# Shaping a minibinder against TusC

The target is the sulfurtransferase complex subunit TusC, from Pasteurellaceae.

Target sequence: MKLAFVFTQSPFACAASREGLDALLAATAFAEAEDIGVFFIEDGVLNLSSALQPHLLMQKDSSAAFKLLDLYDIEQRYAAEEAWHSFGMNSQNSLIQTQLLPFNELMQKLATAEKVLTF

Starting binder sequence: SLLAYARRELYKIARRLKLKNEEDREEVELIIEAFVREVKAYGLTEEEVEELLEELRKMLKGPDPTFDEFFEAMKKLVKLAREIYRERRRRRQQ

Computed backbone of the complex, before any changes:
Amino acid sequence: MKLAFVFTQSPFACAASREGLDALLAATAFAEAEDIGVFFIEDGVLNLSSALQPHLLMQKDSSAAFKLLDLYDIEQRYAAEEAWHSFGMNSQNSLIQTQLLPFNELMQKLATAEKVLTF
Amino acid sequence: SLLAYARRELYKIARRLKLKNEEDREEVELIIEAFVREVKAYGLTEEEVEELLEELRKMLKGPDPTFDEFFEAMKKLVKLAREIYRERRRRRQQ
Repeated sequence: MKLAFVFTQSPFACAASREGLDALLAATAFAEAEDIGVFFIEDGVLNLSSALQPHLLMQKDSSAAFKLLDLYDIEQRYAAEEAWHSFGMNSQNSLIQTQLLPFNELMQKLATAEKVLTF
Repeated sequence: SLLAYARRELYKIARRLKLKNEEDREEVELIIEAFVREVKAYGLTEEEVEELLEELRKMLKGPDPTFDEFFEAMKKLVKLAREIYRERRRRRQQ
């Protein structure tokens, strides 16, 4: 893993998640999909919730935009298990498939990245 | 403009799709706008955009293409656009 994008904030708290996704998609121009990892921790796991994508976020870039990871073949996607469960997330209310990891294992995987960008 | 042309042509193709629900429609729109952003970000020329659109039409020339067929075709199209951009960069670096 060469490049890791870490999402720590709710999509409703600020523009950080949108900025992070834009940077992630732009990185596909010069990095292979298999070299990119996407990590959702803390409030960042809420970016994966289909239940929290209301009609008020039906603007071009606001609704379900993390589904674009499938279009770009970015398959290395990890979410902190503890945060996931604390927010009531499950496979039925998630926008995309992610691998759940205990936080300590997620951080170990993140430590292998050459570069880390946090949003 | 070129972006408006690309968008228009993609939506013309999308109108032929057999979509199961509103979620599929929203996802089609998301995919189209992602490609339009690549056209802008990579600075693709009119000729390059037309070549990509023609490849898409060839991939989807059967009657009533499905969402899954559209999604797979657009994955290939995004990869082709990236290769055009990367090849241009390689030439400039020589």

All structures and outcomes here are computed predictions, and none has been tested by experiment.

## Helix 4 and the target's Thr28 and Asp73

Arg82, on the binder's helix 4, only grazes the target's Thr28, Ala29 and Tyr72. Would R82F strengthen the binder's grip? No, the predicted grip is far weaker, and the starting binder remains the best design so far. The variant finds no reliable pose, so there are no new contacts to inspect. Perhaps a broad, rigid ring cannot fit where the flexible arginine does.

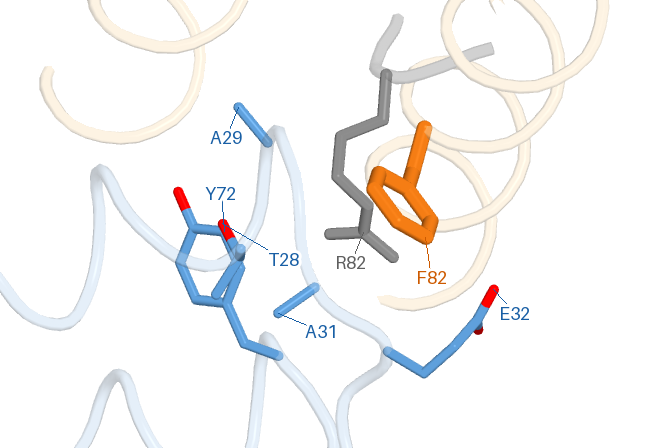
R82F near the target's Thr28, Ala29 and Tyr72, with the old side chain gray, the new one orange and target residues blue. In every panel, a dashed line is a polar contact in that particular model; the text follows the consensus of the predictions, so the two can differ.

One turn along, the binder's Arg86 hydrogen-bonds to the target backbone at Thr28, Ala29 and Ala31 and forms a salt bridge with Glu32. Would R86Q hurt how the binder sticks? No, it is predicted to have no real effect, and the swap is not kept. Gln86 holds only the bond to Ala29, but the binder's Arg82 takes over Thr28, Ala31 and Glu32. The neighboring arginine probably covers the loss.

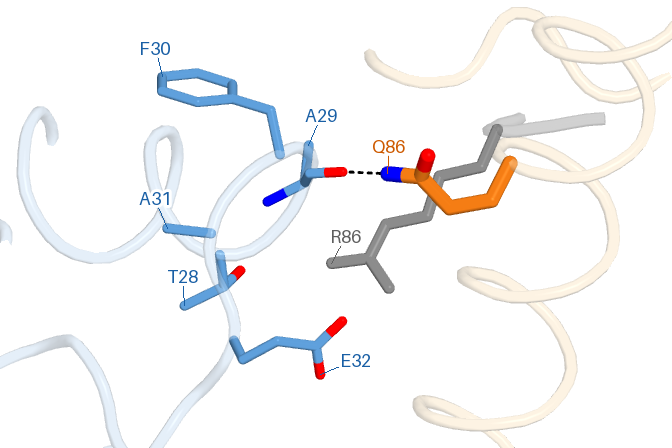
R86Q beside the target's Thr28, Ala29, Ala31 and Glu32.

The binder's Lys75 lies against the target's Leu71 and pairs its charge with Asp73. Where does K75L land relative to the best design so far? Below it, by prediction. The binder adopts a different pose, with Leu75 against the target's Ala26, Ala27 and Phe30. Leucine cannot form a salt bridge, so the swap may remove something that helps hold the binder in position.

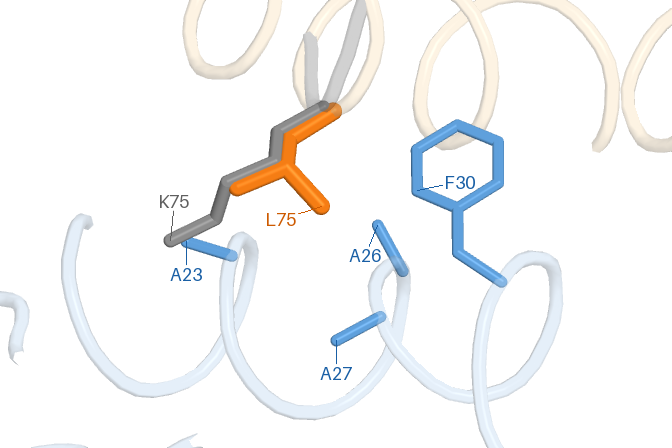
K75L near the target's Ala26, Ala27 and Phe30, with the earlier binder superimposed on the variant's pose.

## Helix 2 and the target's Ala64 to Tyr72

Glu33, on the binder's helix 2, has no lasting contact with the target. Would E33L tighten the grip? No, it is predicted to weaken it. Leu33 merely brushes the target's Lys60, while contacts shift elsewhere. The binder's Arg37 gains a salt bridge with Asp22 and its Arg82 a backbone bond to Thr28, but its Glu27 loses a bridge with Lys67 and its Arg86 the bond to Ala31. This mixed exchange does not clearly explain the decline.

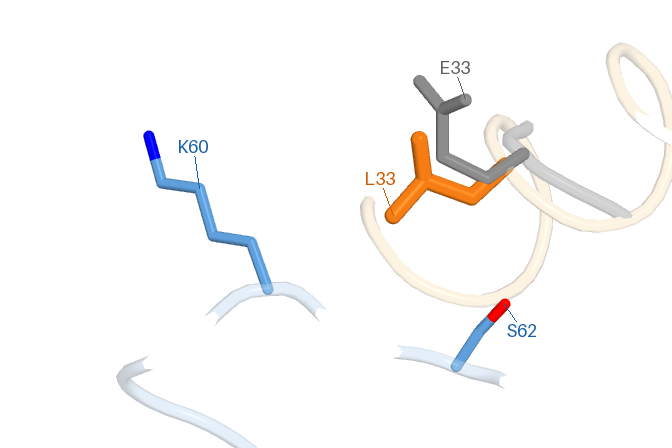
E33L near the target's Lys60 and Ser62.

The binder's Leu30 rests on the target's Ala65 and Leu68. Would L30D hurt binding? Yes, it is predicted to hurt badly. Asp30 makes only faint contact with Ala64, Ala65 and Leu68, and the binder's Glu38 loses its hydrogen bond to the target's Tyr72. A short, charged side chain gives up water at a high price, and this nonpolar patch likely offers nothing in return.

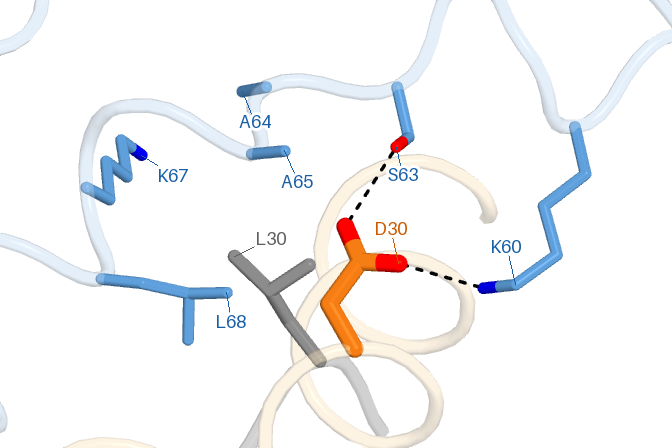
L30D facing the target's Ala64, Ala65 and Leu68.

The binder's Arg37 just reaches the target's Leu68. Where does R37K stand against the best design so far? On par in the prediction, so arginine stays. Lys37 makes an equally light contact, now with the target's Asp22. Both side chains are long and positive, and neither seems to contribute much here.

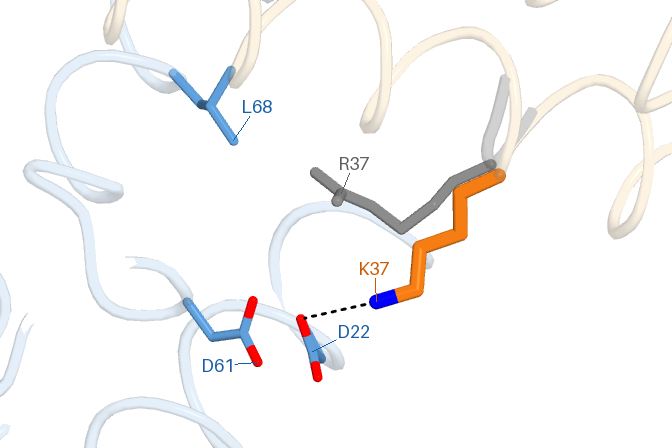
R37K with the target's Asp22, Asp61 and Leu68.

The binder's Glu38 both leans on the target's Tyr72 and hydrogen-bonds to it. Would E38D strengthen the hold? Yes, predicted binding improves, and this variant becomes the best design so far. Asp38 keeps both interactions with Tyr72. Elsewhere, the binder's Leu30 gains packing on the target's Ala64, and its Lys79 loses a salt bridge with Asp73. Aspartate is one carbon shorter, so it may make the same bond with less flexibility to give up, or let the helix settle closer.

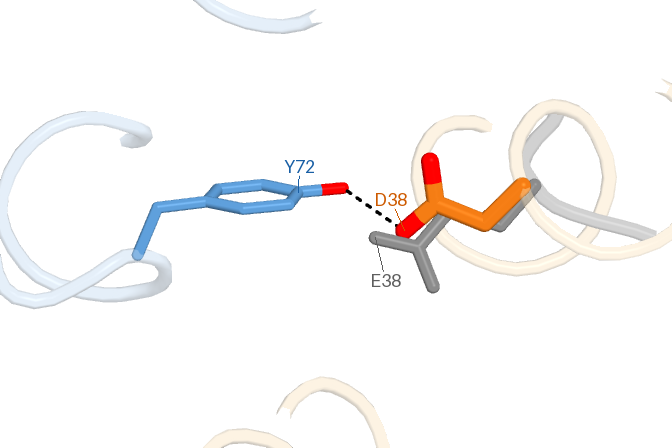
E38D beside the target's Tyr72.

With Asp38 now in place, consider the binder's Glu22, which makes no steady contact with the target. Would E22Q do any harm? No, the prediction hardly moves, and glutamate stays. Gln22 finds no partner either, so the charge here probably matters little to the interface.

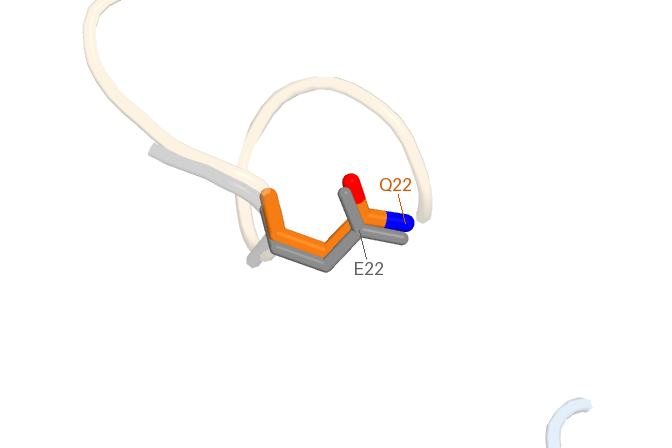
E22Q, with no target residue near enough to be drawn.

The binder's Glu27 lies along the target's Lys67 and forms a salt bridge with it. Where does E27W land? Level with the best design so far, as predicted, and it is not adopted. Trp27 packs against both Lys67 and Leu68. The added nonpolar contact may roughly repay the lost charge pair.

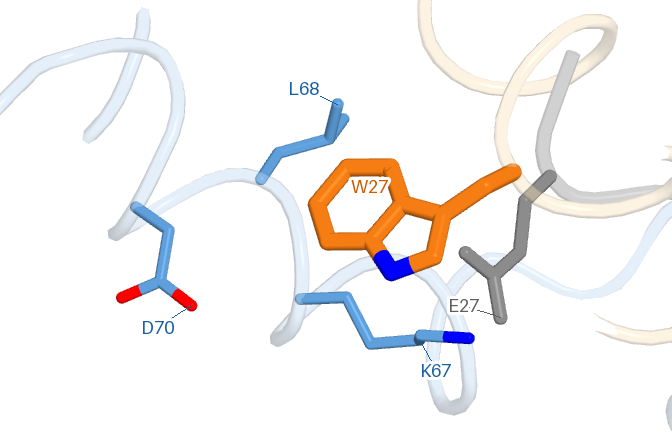
E27W by the target's Lys67, Leu68 and Asp70.

## Helix 4 over the target's Leu71 and Ala29

In the design carrying Asp38, the binder's Lys75 still touches the target's Leu71 and pairs with Asp73. Would K75L strengthen the grip in this setting? No, the predicted grip weakens greatly. Leu75 keeps the contact with Leu71, but the salt bridge is gone, and the binder's Arg82 no longer packs on the target's Thr28. Both trials of this swap suggest that the positive charge matters. It may matter more now that the binder's Lys79 has stopped pairing with Asp73.

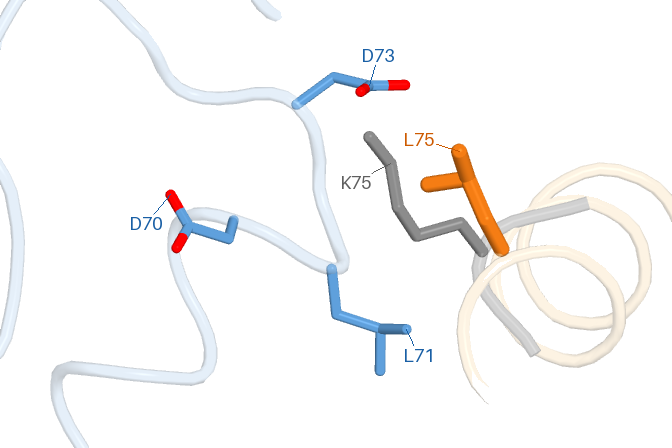
K75L near the target's Asp70, Leu71 and Asp73.

Next door, the binder's Met74 skims the target's Leu71. Would M74L hurt? No, the predicted effect is negligible, and methionine stays. Leu74 skims the same residue, while the binder's Leu30 gains packing on Leu68 and its Arg82 loses packing on Thr28. Exchanging similar nonpolar side chains at so light a contact probably changes little.

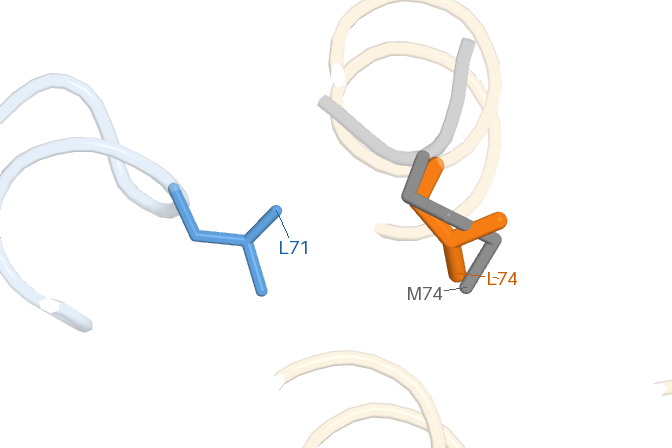
M74L beside the target's Leu71.

In the best design so far, the binder's Arg82 rests on the target's Thr28 and Ala29. Where does R82I fall by comparison? About even in the prediction, so it is not kept. Ile82 touches both residues only lightly, and the binder's Lys79 regains its salt bridge with Asp73. Since uncharged isoleucine is tolerated, the earlier trouble with phenylalanine may lie in the ring's bulk or shape, although that trial used the starting binder.

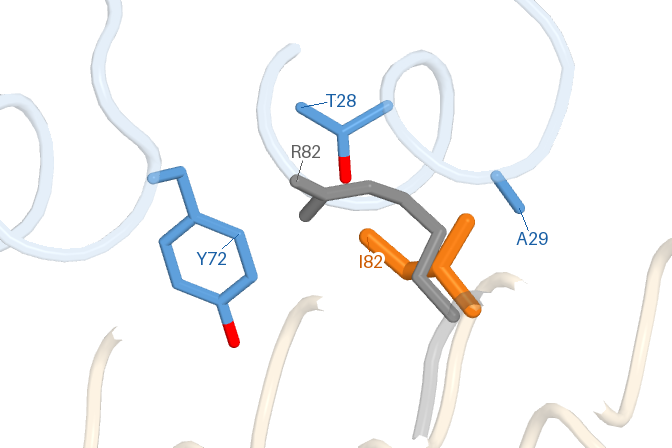
R82I with the target's Thr28, Ala29 and Tyr72.

## Helix 2 around the target's Leu68

The binder's Ile31 packs against the target's Leu71. Would I31Y strengthen the grip? Yes, binding is predicted to be stronger, and the variant with Tyr31 and Asp38 becomes the best design so far. Tyr31 spans both Leu68 and Leu71, while the binder's Leu30 trades its packing on Ala64 for Leu68. The flat ring likely covers more of this hydrophobic surface than isoleucine can reach.

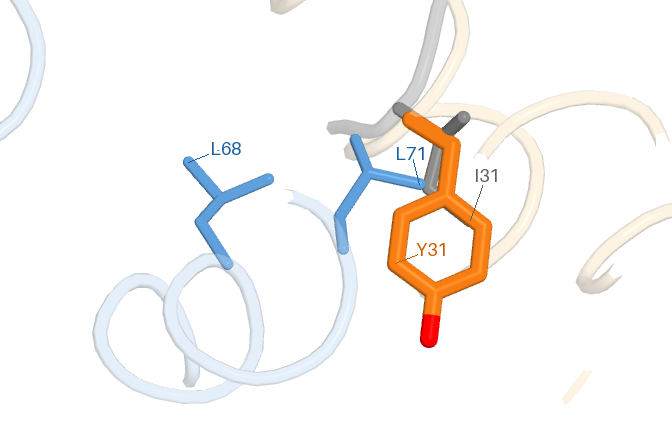
I31Y facing the target's Leu68 and Leu71.

Beside the new tyrosine, the binder's Leu30 sits on the target's Ala65 and Leu68. Would L30F hurt how the binder sticks? Yes, it is predicted to hurt. Phe30 keeps both contacts and adds Ala64, so the contacts alone do not account for the drop. With aspartate also faring poorly here, the site seems to want a nonpolar side chain of about leucine's size and shape.

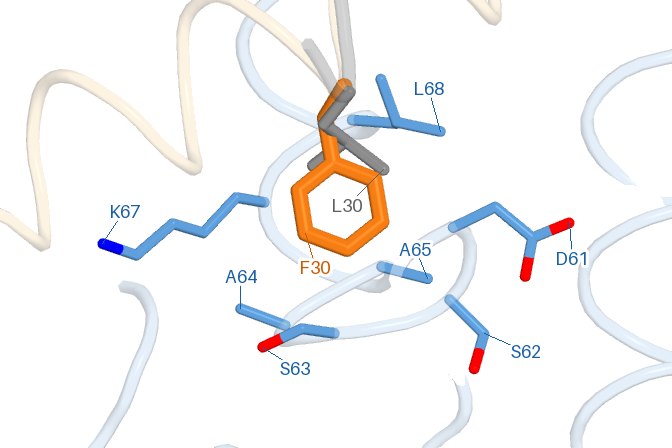
L30F against the target's Ala64, Ala65 and Leu68.

## Helix 4 and the target's Thr28 to Glu32

The binder's Tyr85 lies on the target's Ala29. Where does Y85F land relative to the best design so far? Alongside it, by prediction, so tyrosine stays. Phe85 touches Ala29 and also the target's Phe30. The ring probably does the work here, with little help from the hydroxyl.

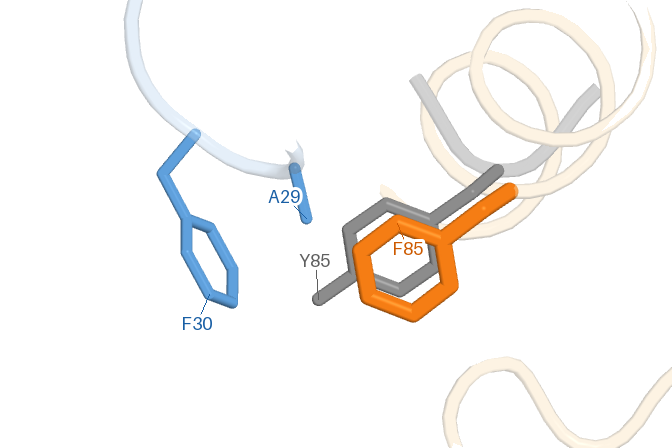
Y85F near the target's Ala29 and Phe30.

With Tyr31 present, the binder's Arg82 still rests on the target's Thr28 and Ala29. Would R82I improve the hold this time? No, predicted binding stays roughly where it was, and arginine is retained. Ile82 packs on Thr28 alone, while the binder's Lys79 comes against Asp73 and forms a salt bridge. That gain may offset the reduced contact at position 82.

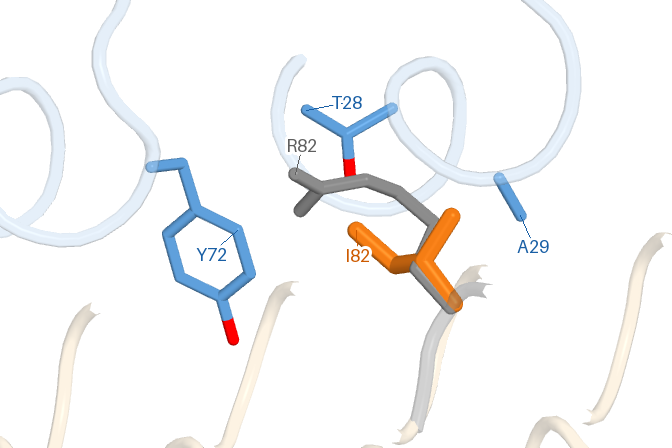
R82I beside the target's Thr28, Ala29 and Tyr72.

The binder's Arg86 continues to bond with the target backbone at Thr28, Ala29 and Ala31 and to pair with Glu32. Would R86H hurt? Yes, predicted binding suffers. His86 is shorter and mostly uncharged, and it keeps only the bond to Ala29. The binder's Arg82 picks up Thr28 but, unlike in the glutamine trial, leaves Ala31 and Glu32 unattended. That incomplete cover may explain the difference, though the two trials start from different designs.

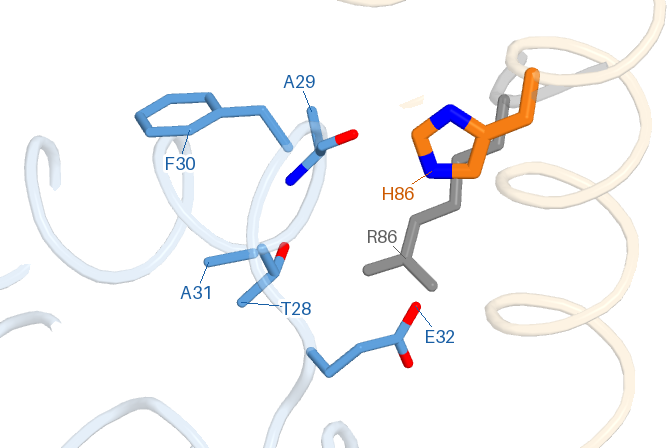
R86H facing the target's Thr28, Ala29, Ala31 and Glu32.

Earlier on the same helix, the binder's Glu69 has no regular partner on the target. Where does E69D land? On par with the best design so far in the prediction, and it is not carried forward. Asp69 also stays clear of the target, and although the binder's Arg89 loses its packing on the target's Phe30, this appears to cost little.

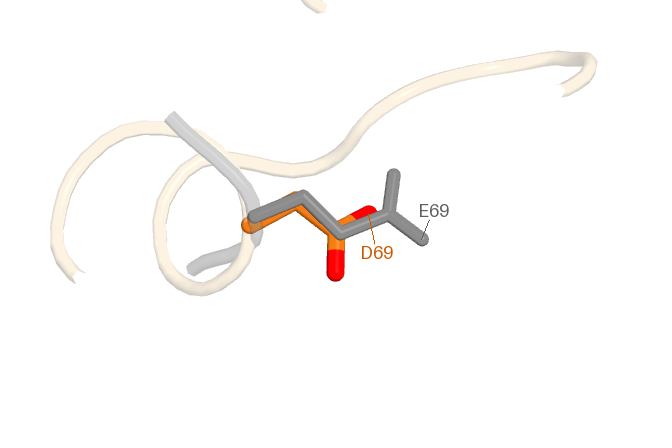
E69D, with no target residue close enough to be shown.

## What TusC wants from a binder

The best design overall carries E38D+I31Y. It is predicted to bind far better than the starting binder, with a confidently modelled interface.

Final binder sequence: SLLAYARRELYKIARRLKLKNEEDREEVELYIEAFVRDVKAYGLTEEEVEELLEELRKMLKGPDPTFDEFFEAMKKLVKLAREIYRERRRRRQQ

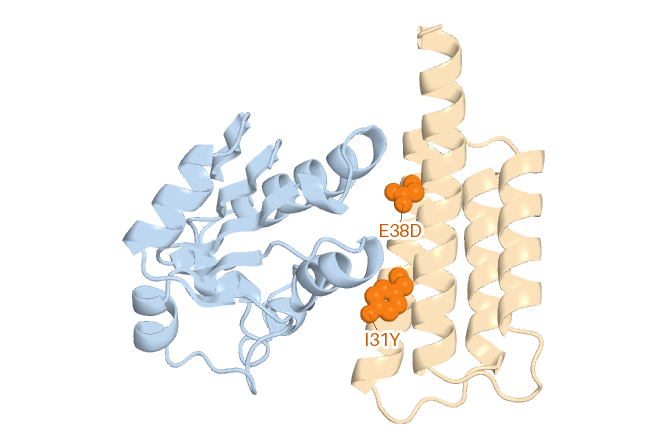
The whole final complex, with the target pale blue, the binder pale orange and the side chains changed by E38D+I31Y as orange spheres.

The predictions favor a well-fitted hydrophobic surface over the target's Ala65, Leu68, Leu71 and Tyr72. On the binder, that means leucine at position 30 and tyrosine at 31, with Ala34, Phe71 and Val78 completing the packing, though no trial varies those last three. At binder position 38, aspartate is preferred to glutamate as the hydrogen-bond partner of the target's Tyr72.

Around this patch, the predictions favor positive side chains for the target's acids. The binder's Lys75 serves Asp73, and its Arg86 serves Glu32 and the nearby backbone, a job that Arg82 can sometimes take over. There is more freedom at binder position 27, which accepts glutamate or tryptophan, at 82, which accepts arginine or isoleucine, and at 85, which accepts tyrosine or phenylalanine. Conservative swaps at 22, 37, 69 and 74 make little predicted difference.

The swaps to avoid, by these predictions, are aspartate or phenylalanine at binder position 30, leucine at 33 or 75, phenylalanine at 82 and histidine at 86. An aromatic ring helps at 31 and hurts right beside it at 30, so added bulk seems to pay only where it fits the target's surface.